# Antibody variants against a Clostridiaceae core-binding domain protein

The target was a core-binding (CB) domain-containing protein from Clostridiaceae.

Target sequence: MTKSNFKAYLKKQGQSIGKYYPKGKALGLNAINDIIMWANRVERLFDLNLDVIAQGSKETQELLKKINHSNLVSDKQKRNYSGAVRAYFEFINGHVLPSEQ

Starting antibody Fv, with each chain numbered sequentially: VH: QVQLQQSGPRLVRPSQTLSLTCAISGDSVSNETVYWSWIRQSPSRGLEWLGRTSYESSWSNDYAVSVKSRITVNPDTSRNQFTLQLNSVTPEDTALYYCARSGGLGDEYVYDAFDYWGQGTLVTVSS VL: QSALTQPASVSGSPGQSITISCTGTSSDVGKLLFVNWYQQHPDKAPKVLLYEIDFRASGVSSRFSGSKSGNTASLTISGLQAEDQADYHCSSLDADNHIVFGGGTKLTVL

All structures and binding changes described here were predicted by computation, not observed in experiments.

## Heavy S54G / light E52I

Combining heavy S54G with light E52I gave a poorer predicted binder than the start. Light Glu52, in CDR-L2, had formed salt bridges with target Arg41 and Arg44, while heavy Ser54, in CDR-H2, had only grazed target Asn30. The design could not be placed reliably on the target. Losing the charge beside the arginines was the likelier cause, but neither mutation was tested alone.

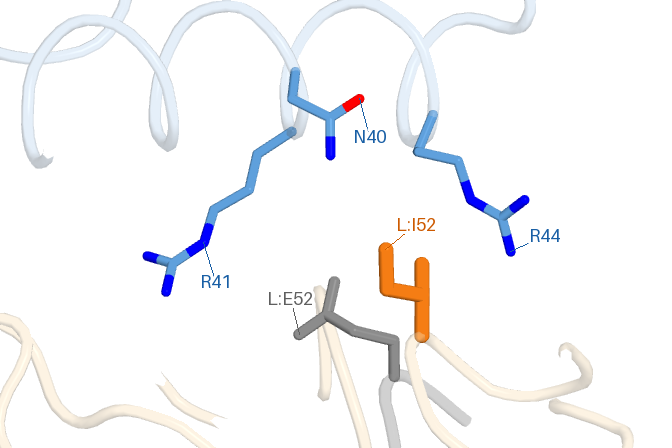
Light E52I near target Arg41 and Arg44, with the old side chain gray, the new one orange and target residues blue. These views use one predicted model apiece and draw its polar contacts as dashes; the text follows the consensus of the predictions, so the two can differ.

## Heavy Y35S/Y109G

Computed binding went down with heavy Y35S/Y109G. Heavy Tyr35, in CDR-H1, had hydrogen-bonded to target Asn33, and heavy Tyr109, in CDR-H3, had rested against target Lys3, Lys7 and Ile36. No dependable pose emerged. Removing both rings probably cost contact surface, though their shares could not be separated.

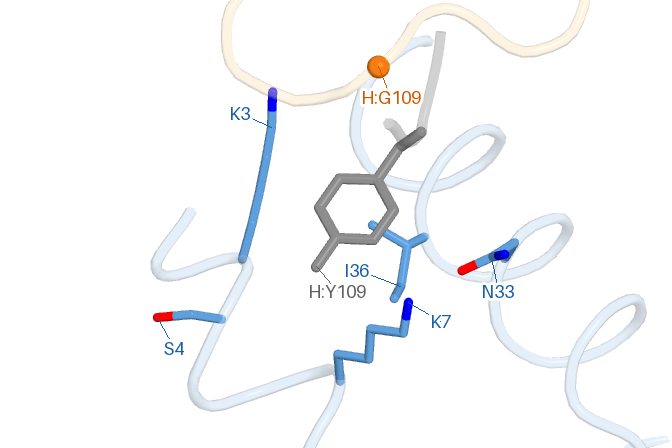
Heavy Y109G, laid onto the earlier pose, near target Lys3, Lys7 and Ile36.

## Light F34Q

Light F34Q, in CDR-L1, was expected to hurt binding. The phenylalanine had lain against Arg41 and Arg44 on a target helix, and the new design's placement was uncertain. An aromatic ring offers arginines a broad, flat face, which flexible, polar glutamine probably could not replace.

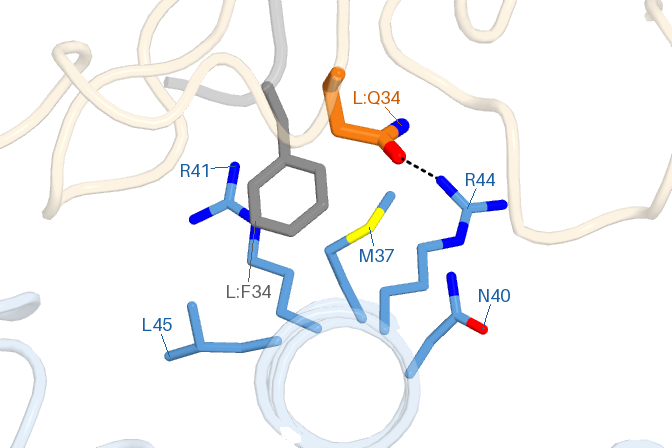
Light F34Q beside target Arg41, Arg44 and Leu45.

## Heavy Y109A / light L32I

Heavy Y109A with light L32I left computed binding about the same. Heavy Ala109 kept the tyrosine's contact with target Ile36 and traded target Lys3 and Lys7 for Met37. In CDR-L1, light Leu32 had brushed target Leu72, whereas isoleucine made no lasting contact. The tyrosine ring therefore seemed dispensable in this combination, but neither mutation was kept.

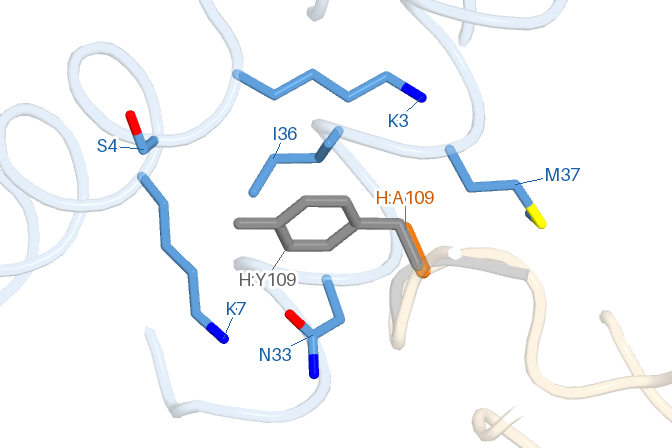
Heavy Y109A among target Lys3, Lys7, Ile36 and Met37.

## Heavy S54N

Heavy S54N was computed to be roughly neutral. Asparagine, like serine, only skimmed target Asn30, so exchanging one small polar group for another apparently mattered little. The start remained the best design so far.

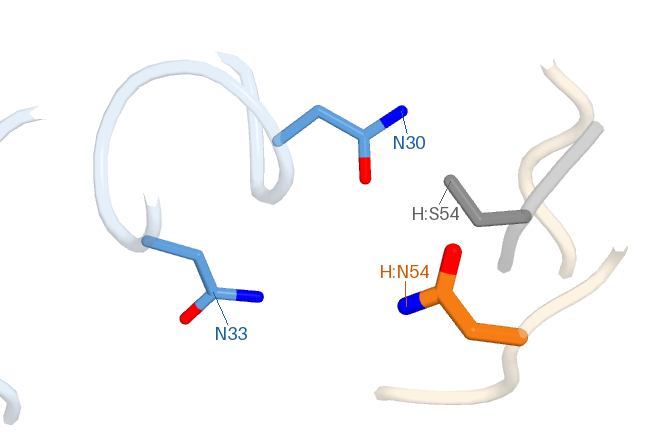
Heavy S54N near target Asn30 and Asn33.

## Heavy G104Y / light L33P

The design with heavy G104Y and light L33P was a better predicted binder. Neither original residue had engaged the target steadily. Now heavy Tyr104, in CDR-H3, hydrogen-bonded to target Asn33, and light Pro33, in CDR-L1, set its nonpolar ring against target Val73.

The pose also shifted. Heavy Glu32 gained backbone hydrogen bonding with target Asn30, and heavy Thr33 met target Leu29. Heavy Tyr35 let go of target Asn33, while heavy Glu56 lost its salt bridge to target Lys7 and its contact with Leu29. Either mutation or both could have driven the gain, and both were carried forward.

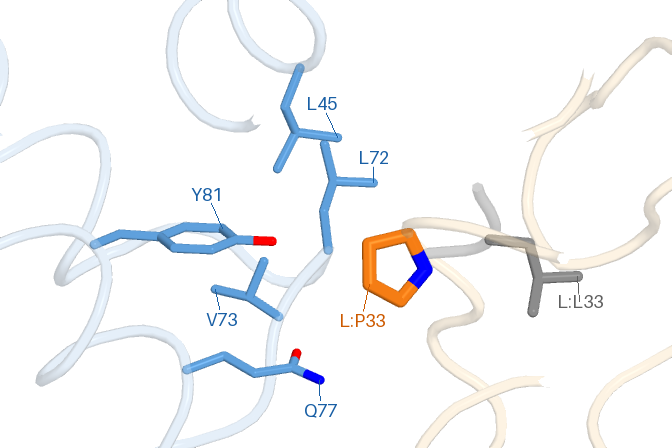
Light L33P near target Leu72, Val73 and Tyr81.

## Light K31Y

With light K31Y, computed binding fell far below that of the best design so far. This CDR-L1 lysine had stretched along Asn71, Leu72 and Val73 in a target loop. The tyrosine design had no trustworthy pose, perhaps because a rigid ring could not follow the loop as the slender lysine had.

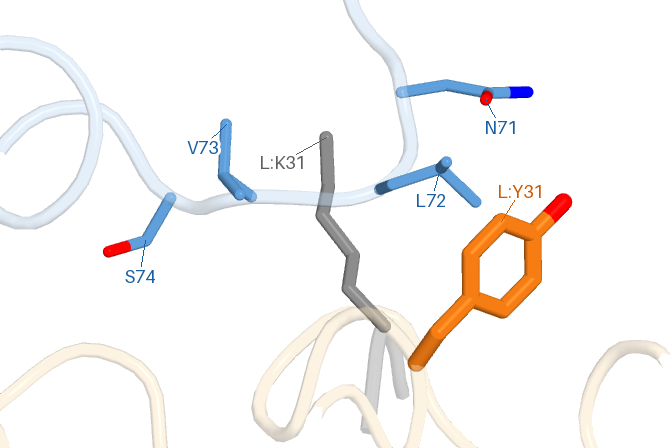
Light K31Y beside target Asn71, Leu72 and Val73.

## Heavy D112W

Heavy D112W, in CDR-H3, was computed to be strongly unfavorable. The aspartate had formed a salt bridge with target Arg41, and the new complex could not be modelled with confidence. Tryptophan removed the complementary charge and may also have crowded the site.

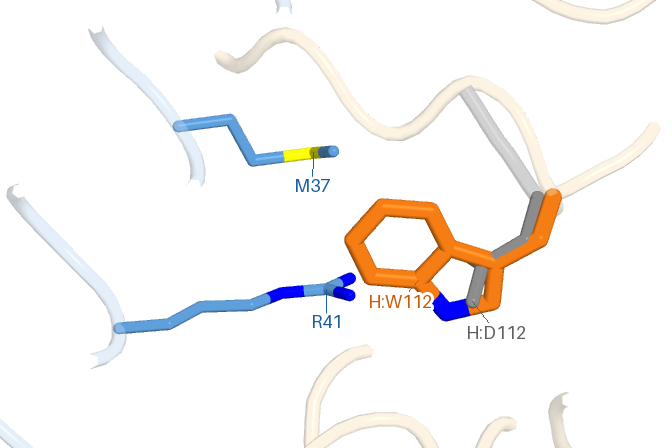
Heavy D112W, laid onto the earlier pose, near target Met37 and Arg41.

## Heavy E56D

Computed binding went up with heavy E56D, in CDR-H2. Glutamate had touched target Asn30 and Ala31 and hydrogen-bonded to the latter's backbone. Aspartate bonded to the backbone of target Gly28, Leu29 and Ala31 while nestling against Gly28 and Asn30. With the same charge on a shorter side chain, it probably fitted more closely where the target's loop entered a helix.

Elsewhere, light Lys31 gained a hydrogen bond to the backbone of target Val73, and the backbone of heavy Thr33 lost one to target Asn30. The mutation joined the best design so far.

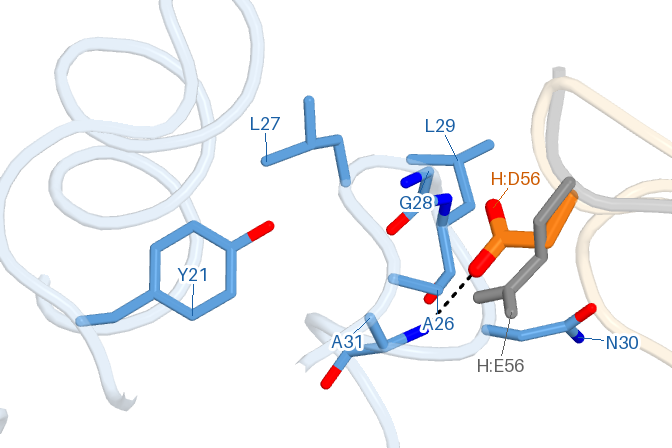
Heavy E56D beside target Gly28, Leu29, Asn30 and Ala31.

## Light N97S

Light N97S, in CDR-L3, made a much poorer predicted binder. Asparagine had hydrogen-bonded to target Gln77, but serine, probably too short to do so, merely grazed target Lys76. Hydrogen bonds from heavy Asp56 to target Gly28 and from light Lys31 to target Val73 also disappeared.

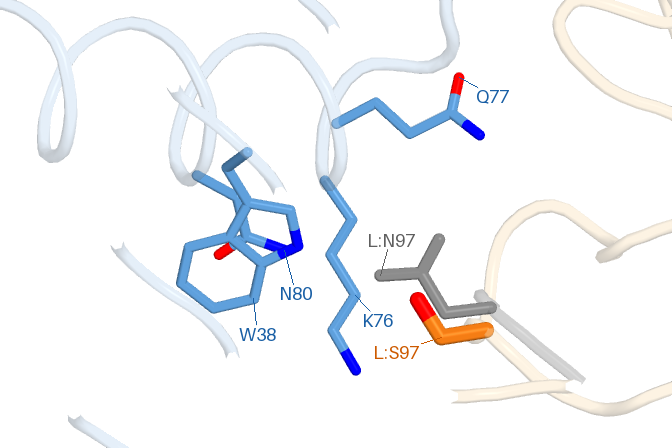
Light N97S among target Trp38, Lys76, Gln77 and Asn80.

## Light N97T

Light N97T was computed to be unfavorable. Threonine lost the bond to target Gln77 and made only glancing contact with target Asp34 and Trp38. Heavy Glu32 lost its backbone pairing with target Asn30, heavy Tyr109 its packing against target Asp34, and light Lys31 its contact with target Leu72. Neither small hydroxyl residue replaced asparagine, suggesting that the amide's reach mattered.

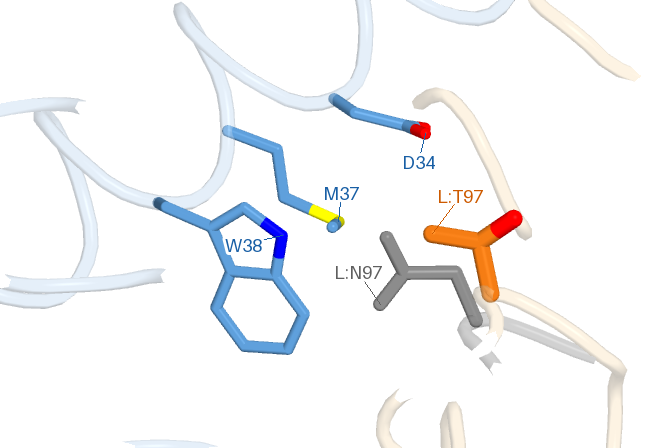
Light N97T near target Asp34 and Trp38, with the old binder laid onto the new pose.

## Light D96N

Computed binding dropped sharply with light D96N, in CDR-L3, and no reliable pose was found. The aspartate had formed a salt bridge with target Lys76 at the start but scarcely reached it in the best design so far. Contacts thus did not explain so large a loss, although longer-range charge attraction may have contributed.

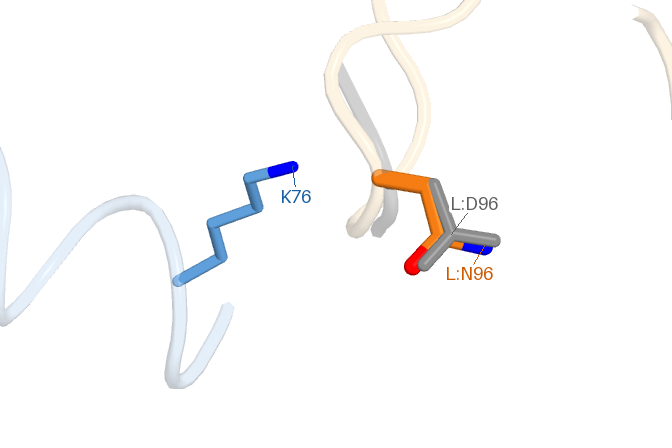
Light D96N, laid onto the earlier pose, near target Lys76.

## Heavy V110W

Heavy V110W, in CDR-H3, was expected to hurt binding badly. Valine had made only marginal contact with target Met37 and Arg41, and the tryptophan design had no convincing placement. Slight contact need not mean spare room, and the large ring may have clashed or distorted the loop.

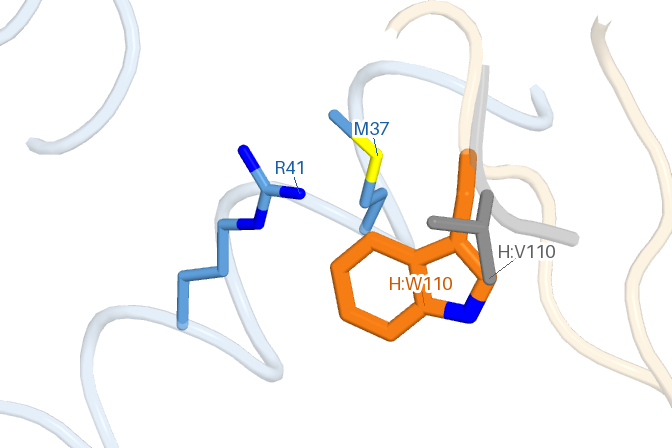
Heavy V110W, laid onto the earlier pose, near target Met37 and Arg41.

## Heavy D56E / light D94R

Pairing heavy D56E with light D94R produced a far poorer predicted binder, with an uncertain pose. The heavy mutation removed the aspartate that had bonded to the backbone of target Gly28, Leu29 and Ala31, reversing an earlier gain. Light Asp94, in CDR-L3, had hardly touched target Gln77, but a bulky, positive arginine there may have added to the loss.

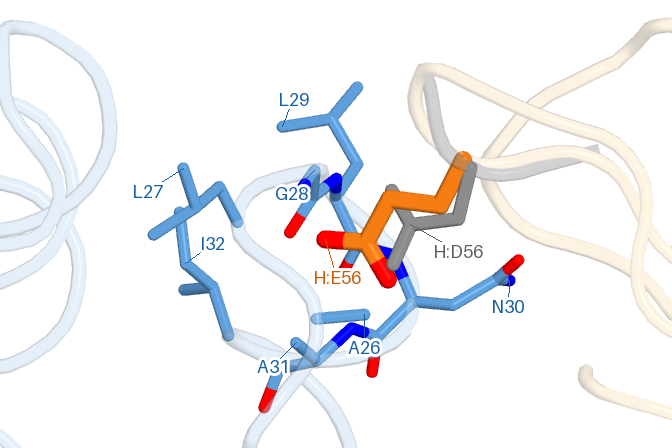
Heavy D56E, laid onto the earlier pose, near target Gly28, Leu29 and Ala31.

## Light F34G

Light F34G sent computed binding down steeply. Glycine left no side chain to cover target Arg41 and Arg44, and the design could not be positioned reliably. Together with the glutamine result, this suggested a need for the ring's surface, and phenylalanine stayed.

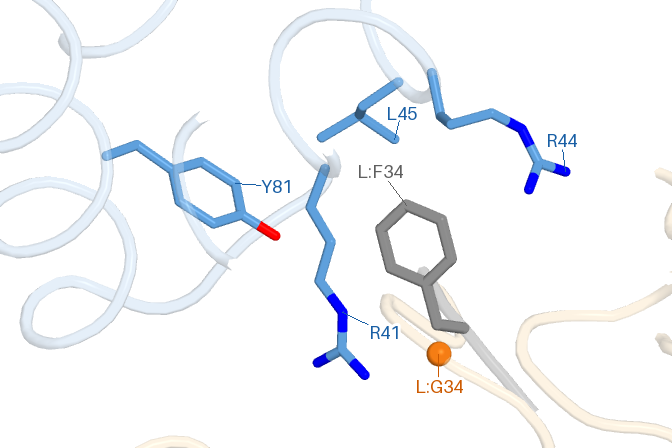
Light F34G, laid onto the earlier pose, near target Arg41, Arg44 and Leu45.

## Heavy Y35K

Heavy Y35K was computed to be strongly favorable. Tyrosine had leaned on target Asn30 and hydrogen-bonded to target Asp34. Lysine instead hydrogen-bonded to that asparagine and formed a salt bridge with the aspartate, so charge pairing probably contributed much of the gain. Target Asn30 also gained backbone-mediated hydrogen bonds with heavy Val34 and Asp56, and heavy Tyr111 settled against target Asp34. The mutation was kept.

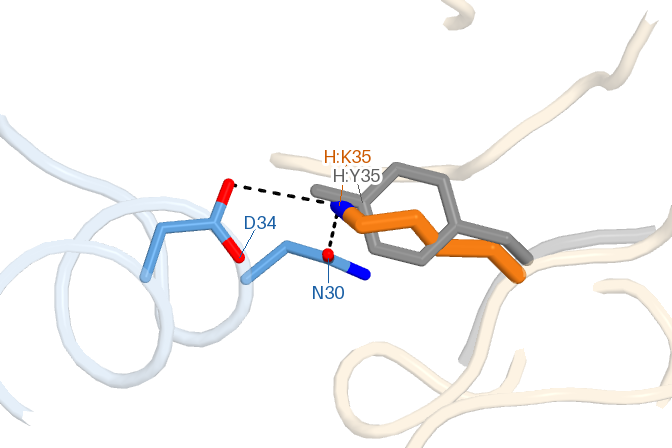
Heavy Y35K beside target Asn30 and Asp34.

## What the predictions favored

The best design overall carried heavy Y35K/E56D/G104Y and light L33P, and was a far better predicted binder than the start, with a confidently modelled interface.

Final sequence: VH: QVQLQQSGPRLVRPSQTLSLTCAISGDSVSNETVKWSWIRQSPSRGLEWLGRTSYDSSWSNDYAVSVKSRITVNPDTSRNQFTLQLNSVTPEDTALYYCARSGYLGDEYVYDAFDYWGQGTLVTVSS VL: QSALTQPASVSGSPGQSITISCTGTSSDVGKLPFVNWYQQHPDKAPKVLLYEIDFRASGVSSRFSGSKSGNTASLTISGLQAEDQADYHCSSLDADNHIVFGGGTKLTVL

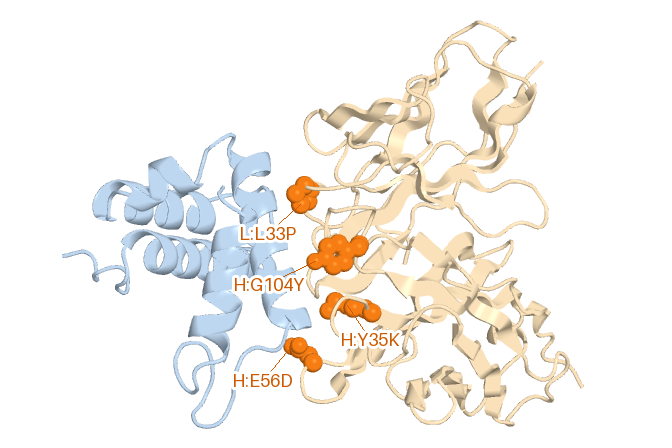
The whole final complex, with the target pale blue, the binder pale orange and side chains that differ from the start as orange spheres.

Around target Gly28 to Asp34, the predictions favored well-placed polar groups: a positive lysine at heavy 35 for target Asp34, and a short aspartate at heavy 56 for the target's backbone. Heavy Tyr104 and light Pro33 were favored as a pair, their separate value unknown.

Target Arg41 and Arg44 were best met by acidic and aromatic side chains, namely heavy Asp112, light Phe34 and probably light Glu52. Farther along the target, the predictions preferred flexible light Lys31 against Asn71 and Leu72, and the amide of light Asn97 for Gln77 and Asn80.

The predictions argued against stripping the ring from light 34, shortening light 97, neutralizing light Asp96, or putting bulky aromatics at light 31, heavy 110 or heavy 112.